# Side-chain replacements in a minibinder against a CPCC family protein

A proline that follows two consecutive glycines is the most distinctive residue of the site considered here, on a CPCC family cysteine-rich protein from Bacillales. The site also includes acidic strands, tyrosine-bearing loops and a helix of mixed charged and aliphatic residues.

Target sequence: MQRTQCPCCKCLTLEERGNDDICIVCDWEDDGQDDSYADKVYGGPNGEYSLSQARENFKAHGTMYNKLEYKPSAKEEEIKSLLINTYKKLDFDKYI

Starting design, a helical minibinder of 91 residues: MSVEERLREVLDEAGRLIKELYGKLGREEVDGEFMRKERRMMELIEEADRLLNRVDAEAYLPDMVRYVVYRRKAHKITGRMERILRRRAAQ

Predicted structure:
Amino acid sequence: MQRTQCPCCKCLTLEERGNDDICIVCDWEDDGQDDSYADKVYGGPNGEYSLSQARENFKAHGTMYNKLEYKPSAKEEEIKSLLINTYKKLDFDKYI
Amino acid sequence: MSVEERLREVLDEAGRLIKELYGKLGREEVDGEFMRKERRMMELIEEADRLLNRVDAEAYLPDMVRYVVYRRKAHKITGRMERILRRRAAQ
């Protein structure tokens, strides 16, 4: 099974679109939003972030959140970096 | 019990709590029981963080994936809980 792109970071992290999976790279929970409604805030698991805002945050900080909302631990950052490199080489289904 | 066995035990319990709390959030059932379980969930996530300092990272990749996913889901649970509670306090 091929992975699909996260709409926020474009990494191949999702099993399928619109299934409420969390992107391991940028933390976006995929509710099915796409470019057509990227500026809308839906208020669900992605809180007050639109897809457009999440994309800007990812480019700036490596996550959908602004840097004041979420501060990962040093161990969490270490693991995330390892997972990103491993993700490019792996069948994601094997690990989730 | 080994560090690895404890890590899996901790992640298994955290996963069960996360699933239950997501369901409760869908019904906005944020009560005393919810808040106790949210605290327990966070305690387990922090224990997993500590345990991961004691294992070889590449040898336990699936547990690391679960940890990161669960930590992210926990952040979303806590945030949504706080938004519901603040809304209720403003009424």

All structures and changes in binding are computed, and none has been checked by experiment. Each mutant is made from the current lead, initially the starting design, and compared with it. Target residues are labelled as such; all others belong to the binder.

## 1. Leu52→Asp

If Leu52→Asp is applied to helix 2, predicted binding stays flat. Neither the starting design nor the mutant can be placed reliably on the target, so contacts offer no explanation. Leucine stays.

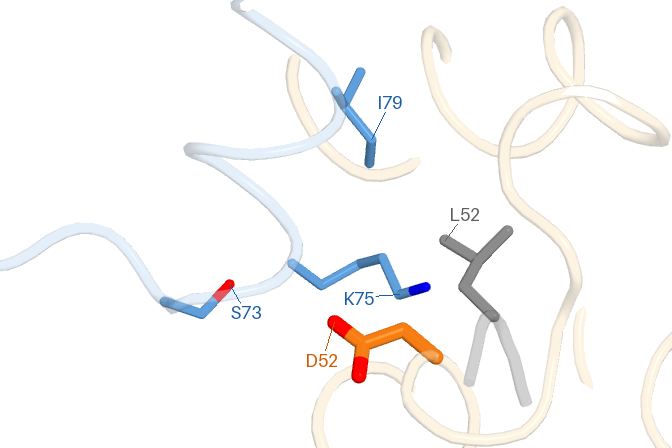
Leu52→Asp, with the old side chain in gray, the new one in orange, and target Ser73, Lys75 and Ile79 in blue. These views use one predicted model apiece and draw its polar contacts as dashes; a bond that most other predictions lack is treated as absent in the text.

## 2. Val69→Ile

In a word, the predicted effect of Val69→Ile is neutral. The larger side chain, on helix 3, only grazes target Ile22, perhaps too lightly to matter, and is not carried forward.

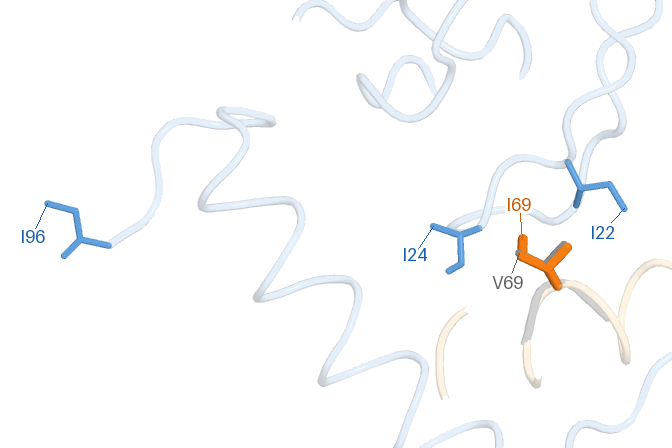
Val69→Ile with target Ile22, Ile24 and Ile96.

## 3. Met64→Tyr

The Met64→Tyr mutant has lower predicted affinity than the current lead. A flexible side chain on helix 3 becomes a bulky ring, but without a dependable model of either complex the cause remains open. Methionine is retained.

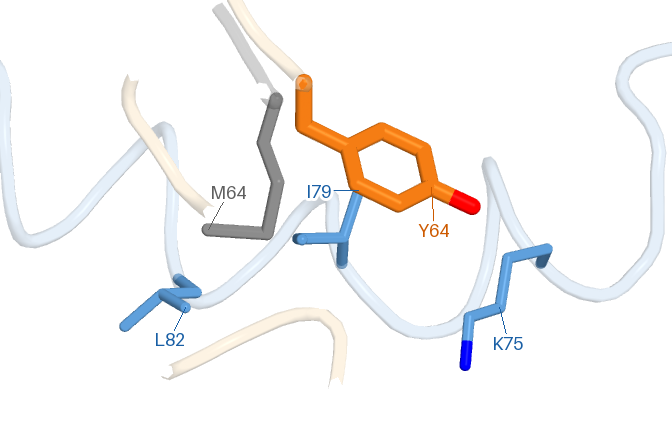
Met64→Tyr with target Lys75, Ile79 and Leu82.

## 4. Pro62→Glu

Pro62→Glu can be called neutral for predicted binding. Glutamate generally suits a helix better than proline, yet this change early in helix 3 leaves the binder's placement uncertain and is set aside.

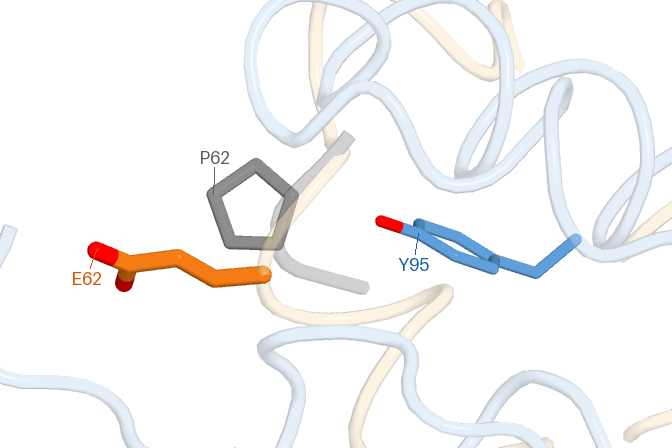
Pro62→Glu with target Tyr95.

## 5. Arg72→Tyr

Owing to Arg72→Tyr, the complex is predicted to weaken. Helix 3 trades a positive charge for an aromatic ring, but neither version docks clearly enough to show why this costs anything. The current lead stands.

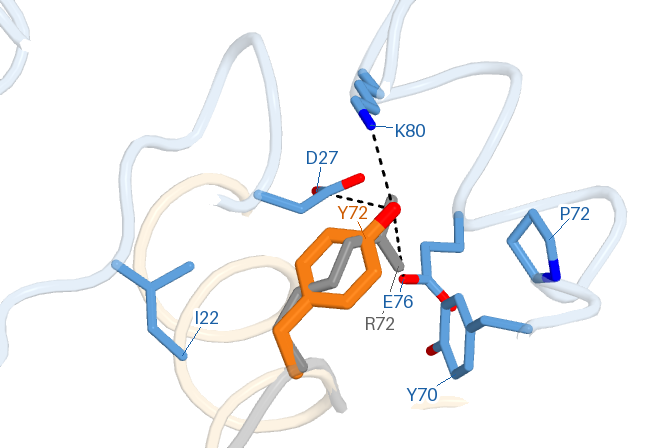
Arg72→Tyr with target residues including Ile22, Asp27, Tyr70 and Glu76.

## 6. Leu52→Glu

If Leu52→Glu is introduced, binding is expected to stay level. Like aspartate, the longer acid on helix 2 yields no well-defined complex, and it is not kept.

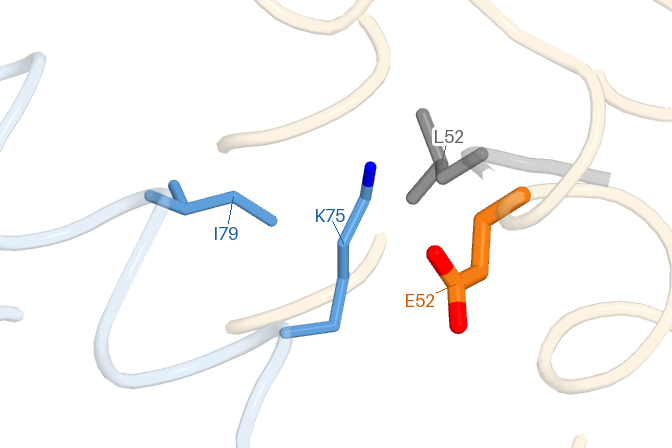
Leu52→Glu with target Lys75 and Ile79.

## 7. Tyr22→Trp

For Tyr22→Trp, the prediction in a word is worse. The replacement enlarges a ring on helix 1 and removes its hydroxyl, but the models are too uncertain to implicate either change. Tyrosine remains.

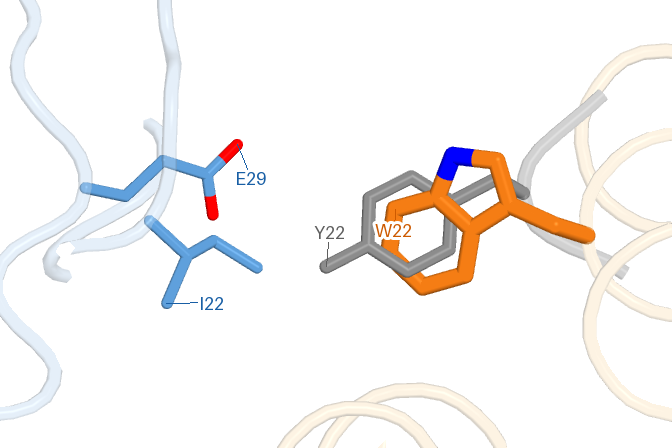
Tyr22→Trp with target Ile22 and Glu29.

## 8. Arg80→Trp

The Arg80→Trp mutant has higher predicted affinity than the current lead. The previously unsettled binder now takes a defined position, with Trp80 of helix 3 lying against target Gly44 and Pro45. Glycine leaves the backbone accessible and proline offers a nonpolar ring, so the pair plausibly suits a broad, flat indole. This mutant becomes the current lead.

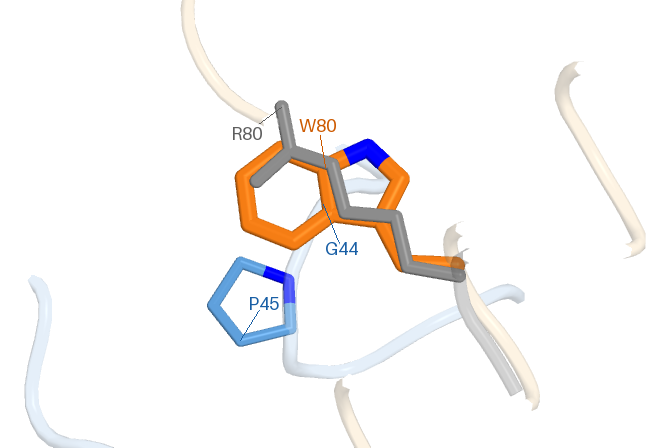
Arg80→Trp with target Gly44 and Pro45.

## 9. Trp80→Tyr

Trp80→Tyr counts as a heavy loss for predicted binding. Whereas tryptophan rests on target Gly44 and Pro45, the tyrosine mutant has no reliable placement. An aromatic ring alone seems insufficient, perhaps because this loop needs the larger face of the indole. Trp80 stays.

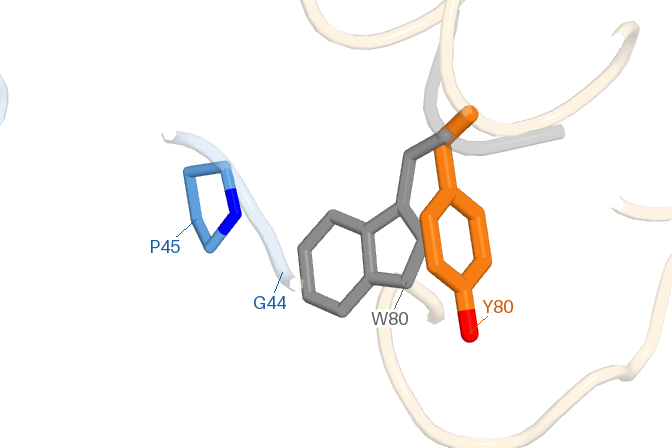
Trp80→Tyr with target Gly44 and Pro45.

## 10. Leu52→Ala

Owing to Leu52→Ala, the modelled complex strengthens greatly. Leucine presses against target Lys75, whereas alanine only brushes it. Hydrogen bonds appear elsewhere, from the Val55 backbone to target Lys75, and from Arg71 to target Tyr70 and the backbone of target Lys71.

The smaller side chain may let the binder settle more favorably. Aspartate and glutamate bring no such gain, although both are larger than alanine and were assessed without Trp80. Ala52 joins Trp80 in the current lead.

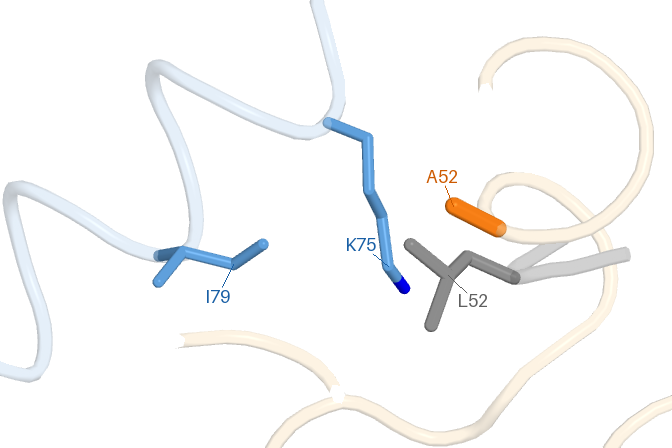
Leu52→Ala with target Lys75 and Ile79.

## 11. Trp80→Asp

If Trp80→Asp is applied, predicted binding falls steeply. The short acid gives up the packing against target Gly44 and Pro45 and finds no lasting partner. Tyr22 also leaves target Glu29, Arg71 loses its hydrogen bond to the backbone of target Lys71, and Arg72 loses its bond to target Tyr70. Trp80 thus appears to steady the wider interface, and it is kept.

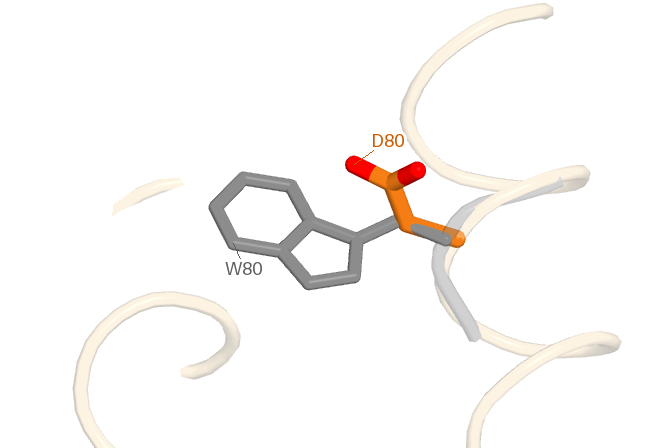
Trp80→Asp, with the previous binder superimposed on the new pose and no target residue near enough to draw.

## 12. Tyr67→His

Put briefly, Tyr67→His is predicted to be far worse. Tyr67, on helix 3, hydrogen-bonds to target Ser73 and lies against target Lys75 and Ile79. Histidine holds no stable contact, and the bond from Arg71 to the backbone of target Lys71 also disappears. The smaller, more polar ring probably lacks the necessary reach, and tyrosine is retained.

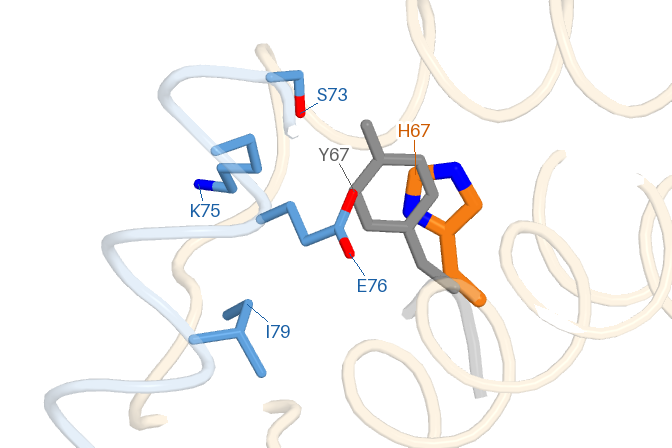
Tyr67→His with target Ser73, Lys75, Glu76 and Ile79.

## 13. Lys76→Phe

The Lys76→Phe mutant has much lower computed affinity than the current lead. From helix 3, Lys76 runs along target Ile22, Glu29 and Pro45, hydrogen-bonding to target Asn46 and Tyr65 and to the backbone of target Asp27 and Pro45. Phenylalanine merely skims target Pro45, and its inability to donate side-chain hydrogen bonds is a likely cause of the decline.

Elsewhere, His75 loses its packing with target Tyr65 and its hydrogen bond to target Glu69, and Arg72 its bond to target Tyr70. A new contact between Val65 and target Ile24 does not compensate, so lysine stays.

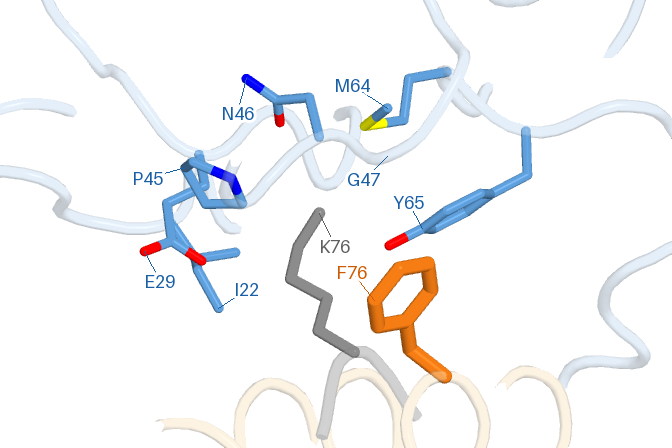
Lys76→Phe with target residues including Ile22, Glu29, Pro45, Asn46 and Tyr65.

## 14. Tyr67→Asn

Tyr67→Asn amounts to a major setback for predicted binding. Without the tyrosine spanning target Ser73, Lys75 and Ile79, the binder no longer docks convincingly. As with histidine, the ability to hydrogen-bond apparently cannot substitute for length and packing surface. The replacement is dropped.

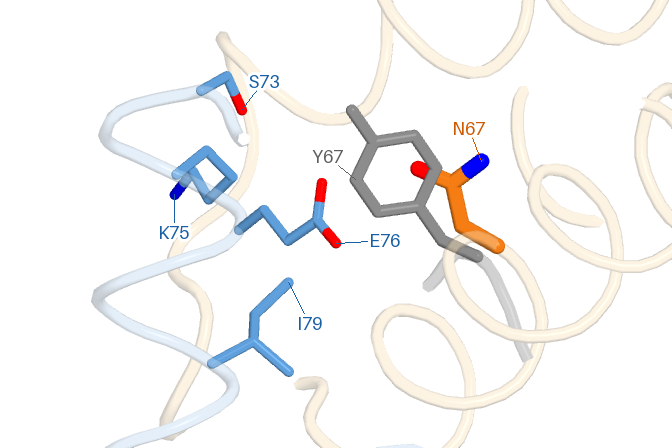
Tyr67→Asn with target Ser73, Lys75, Glu76 and Ile79.

## 15. Asn53→Asp

With Asn53→Asp, the complex is predicted to hold much as before. An acid on helix 2 might attract target Lys75, but both side chains scarcely reach it. Asparagine remains.

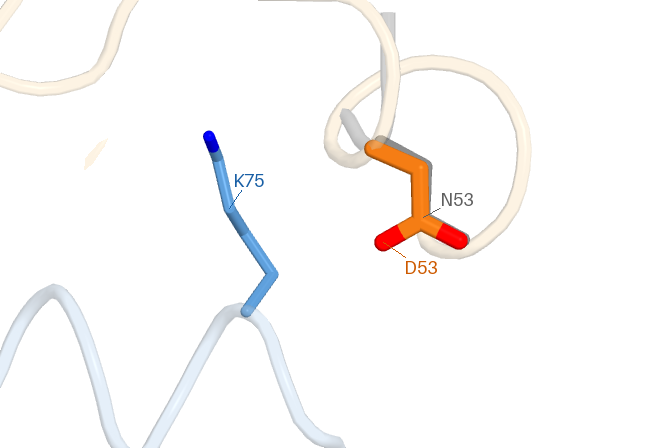
Asn53→Asp with target Lys75.

## 16. Asp56→Lys

If Asp56→Lys is introduced, computed binding hardly moves. Neither side chain at this loop position engages the target consistently, which may explain why charge reversal is tolerated. Arg72 loses its hydrogen bond to target Tyr70 at no evident cost. The current lead is unchanged.

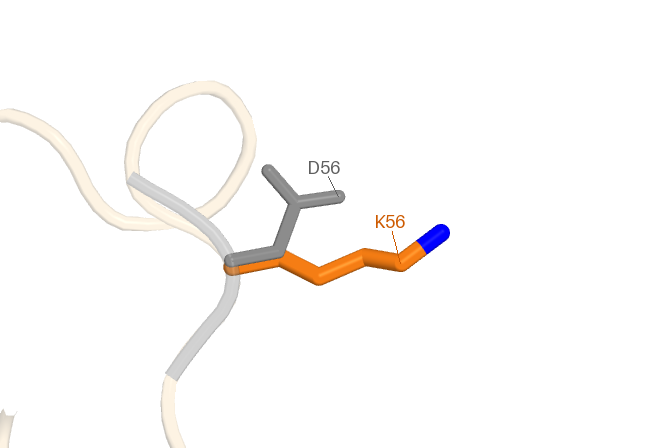
Asp56→Lys, with no target residue near enough to draw.

## 17. Arg72→Ile

In a word, Arg72→Ile is predicted to be better. Arginine forms salt bridges with target Asp27 and Glu76 and a hydrogen bond to target Tyr70, but sits near the like charge of target Lys80. Isoleucine gives up these polar interactions while still packing against target Ile22, Asp27 and Tyr70.

Met64, Val65 and Val69 gain contacts with target Lys75, Ile24 and Ile22, respectively, although Tyr67 leaves target Ile79 and Lys76 loses its bond to the backbone of target Pro45. Relief of repulsion may contribute, but tyrosine also removes the charge and fares worse in the starting design, so a compact aliphatic shape probably matters too. Ile72 is kept.

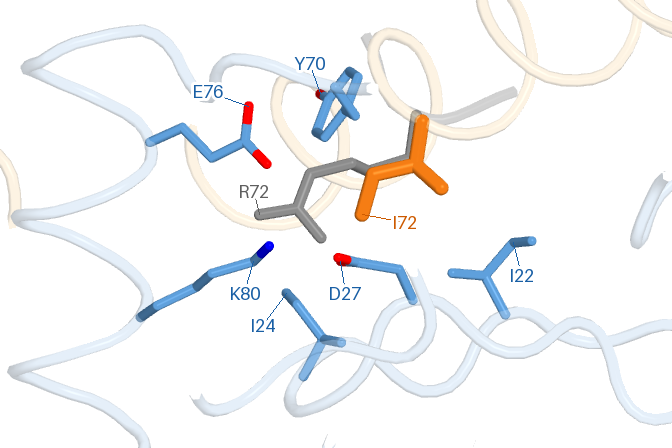
Arg72→Ile with target Ile22, Ile24, Asp27, Tyr70, Glu76 and Lys80.

## What the target asks of a binder

The best design overall carries Leu52→Ala/Arg72→Ile/Arg80→Trp. It is predicted to bind far better than the starting design, and its interface is modelled with confidence.

Final sequence: MSVEERLREVLDEAGRLIKELYGKLGREEVDGEFMRKERRMMELIEEADRLANRVDAEAYLPDMVRYVVYRIKAHKITGWMERILRRRAAQ

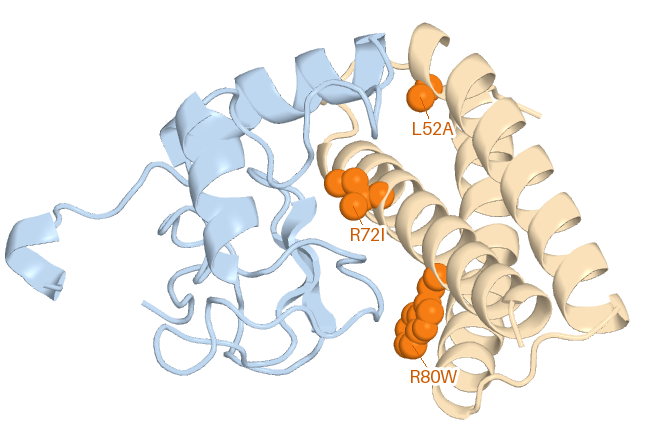
The final complex, with the target in pale blue, the binder in pale orange and side chains that differ from the start as orange spheres.

The predictions favor an interface carried by helix 3. They call for tryptophan at position 80 to cover target Gly44 and Pro45, lysine at 76 to hydrogen-bond with target Asn46, Tyr65 and the target Asp27 backbone, and tyrosine at 67 to reach target Ser73 and Lys75. They also prefer compact, nonpolar isoleucine at 72 and a small alanine at 52.

In the final model, Arg71 and Lys73 form salt bridges with target Glu76 and Glu29, while Leu61, Val65 and Val68 meet aliphatic target residues, though no mutant tests these positions. Tyr22 hydrogen-bonds to target Glu29, and Met64 rests against target Lys75 and Ile79.

The predictions argue most strongly against smaller side chains at 67 or 80 and phenylalanine at 76. With less structural support, they also disfavor tryptophan at 22 and tyrosine at 64 or 72. Charge changes at peripheral positions 53 and 56 offer no expected benefit.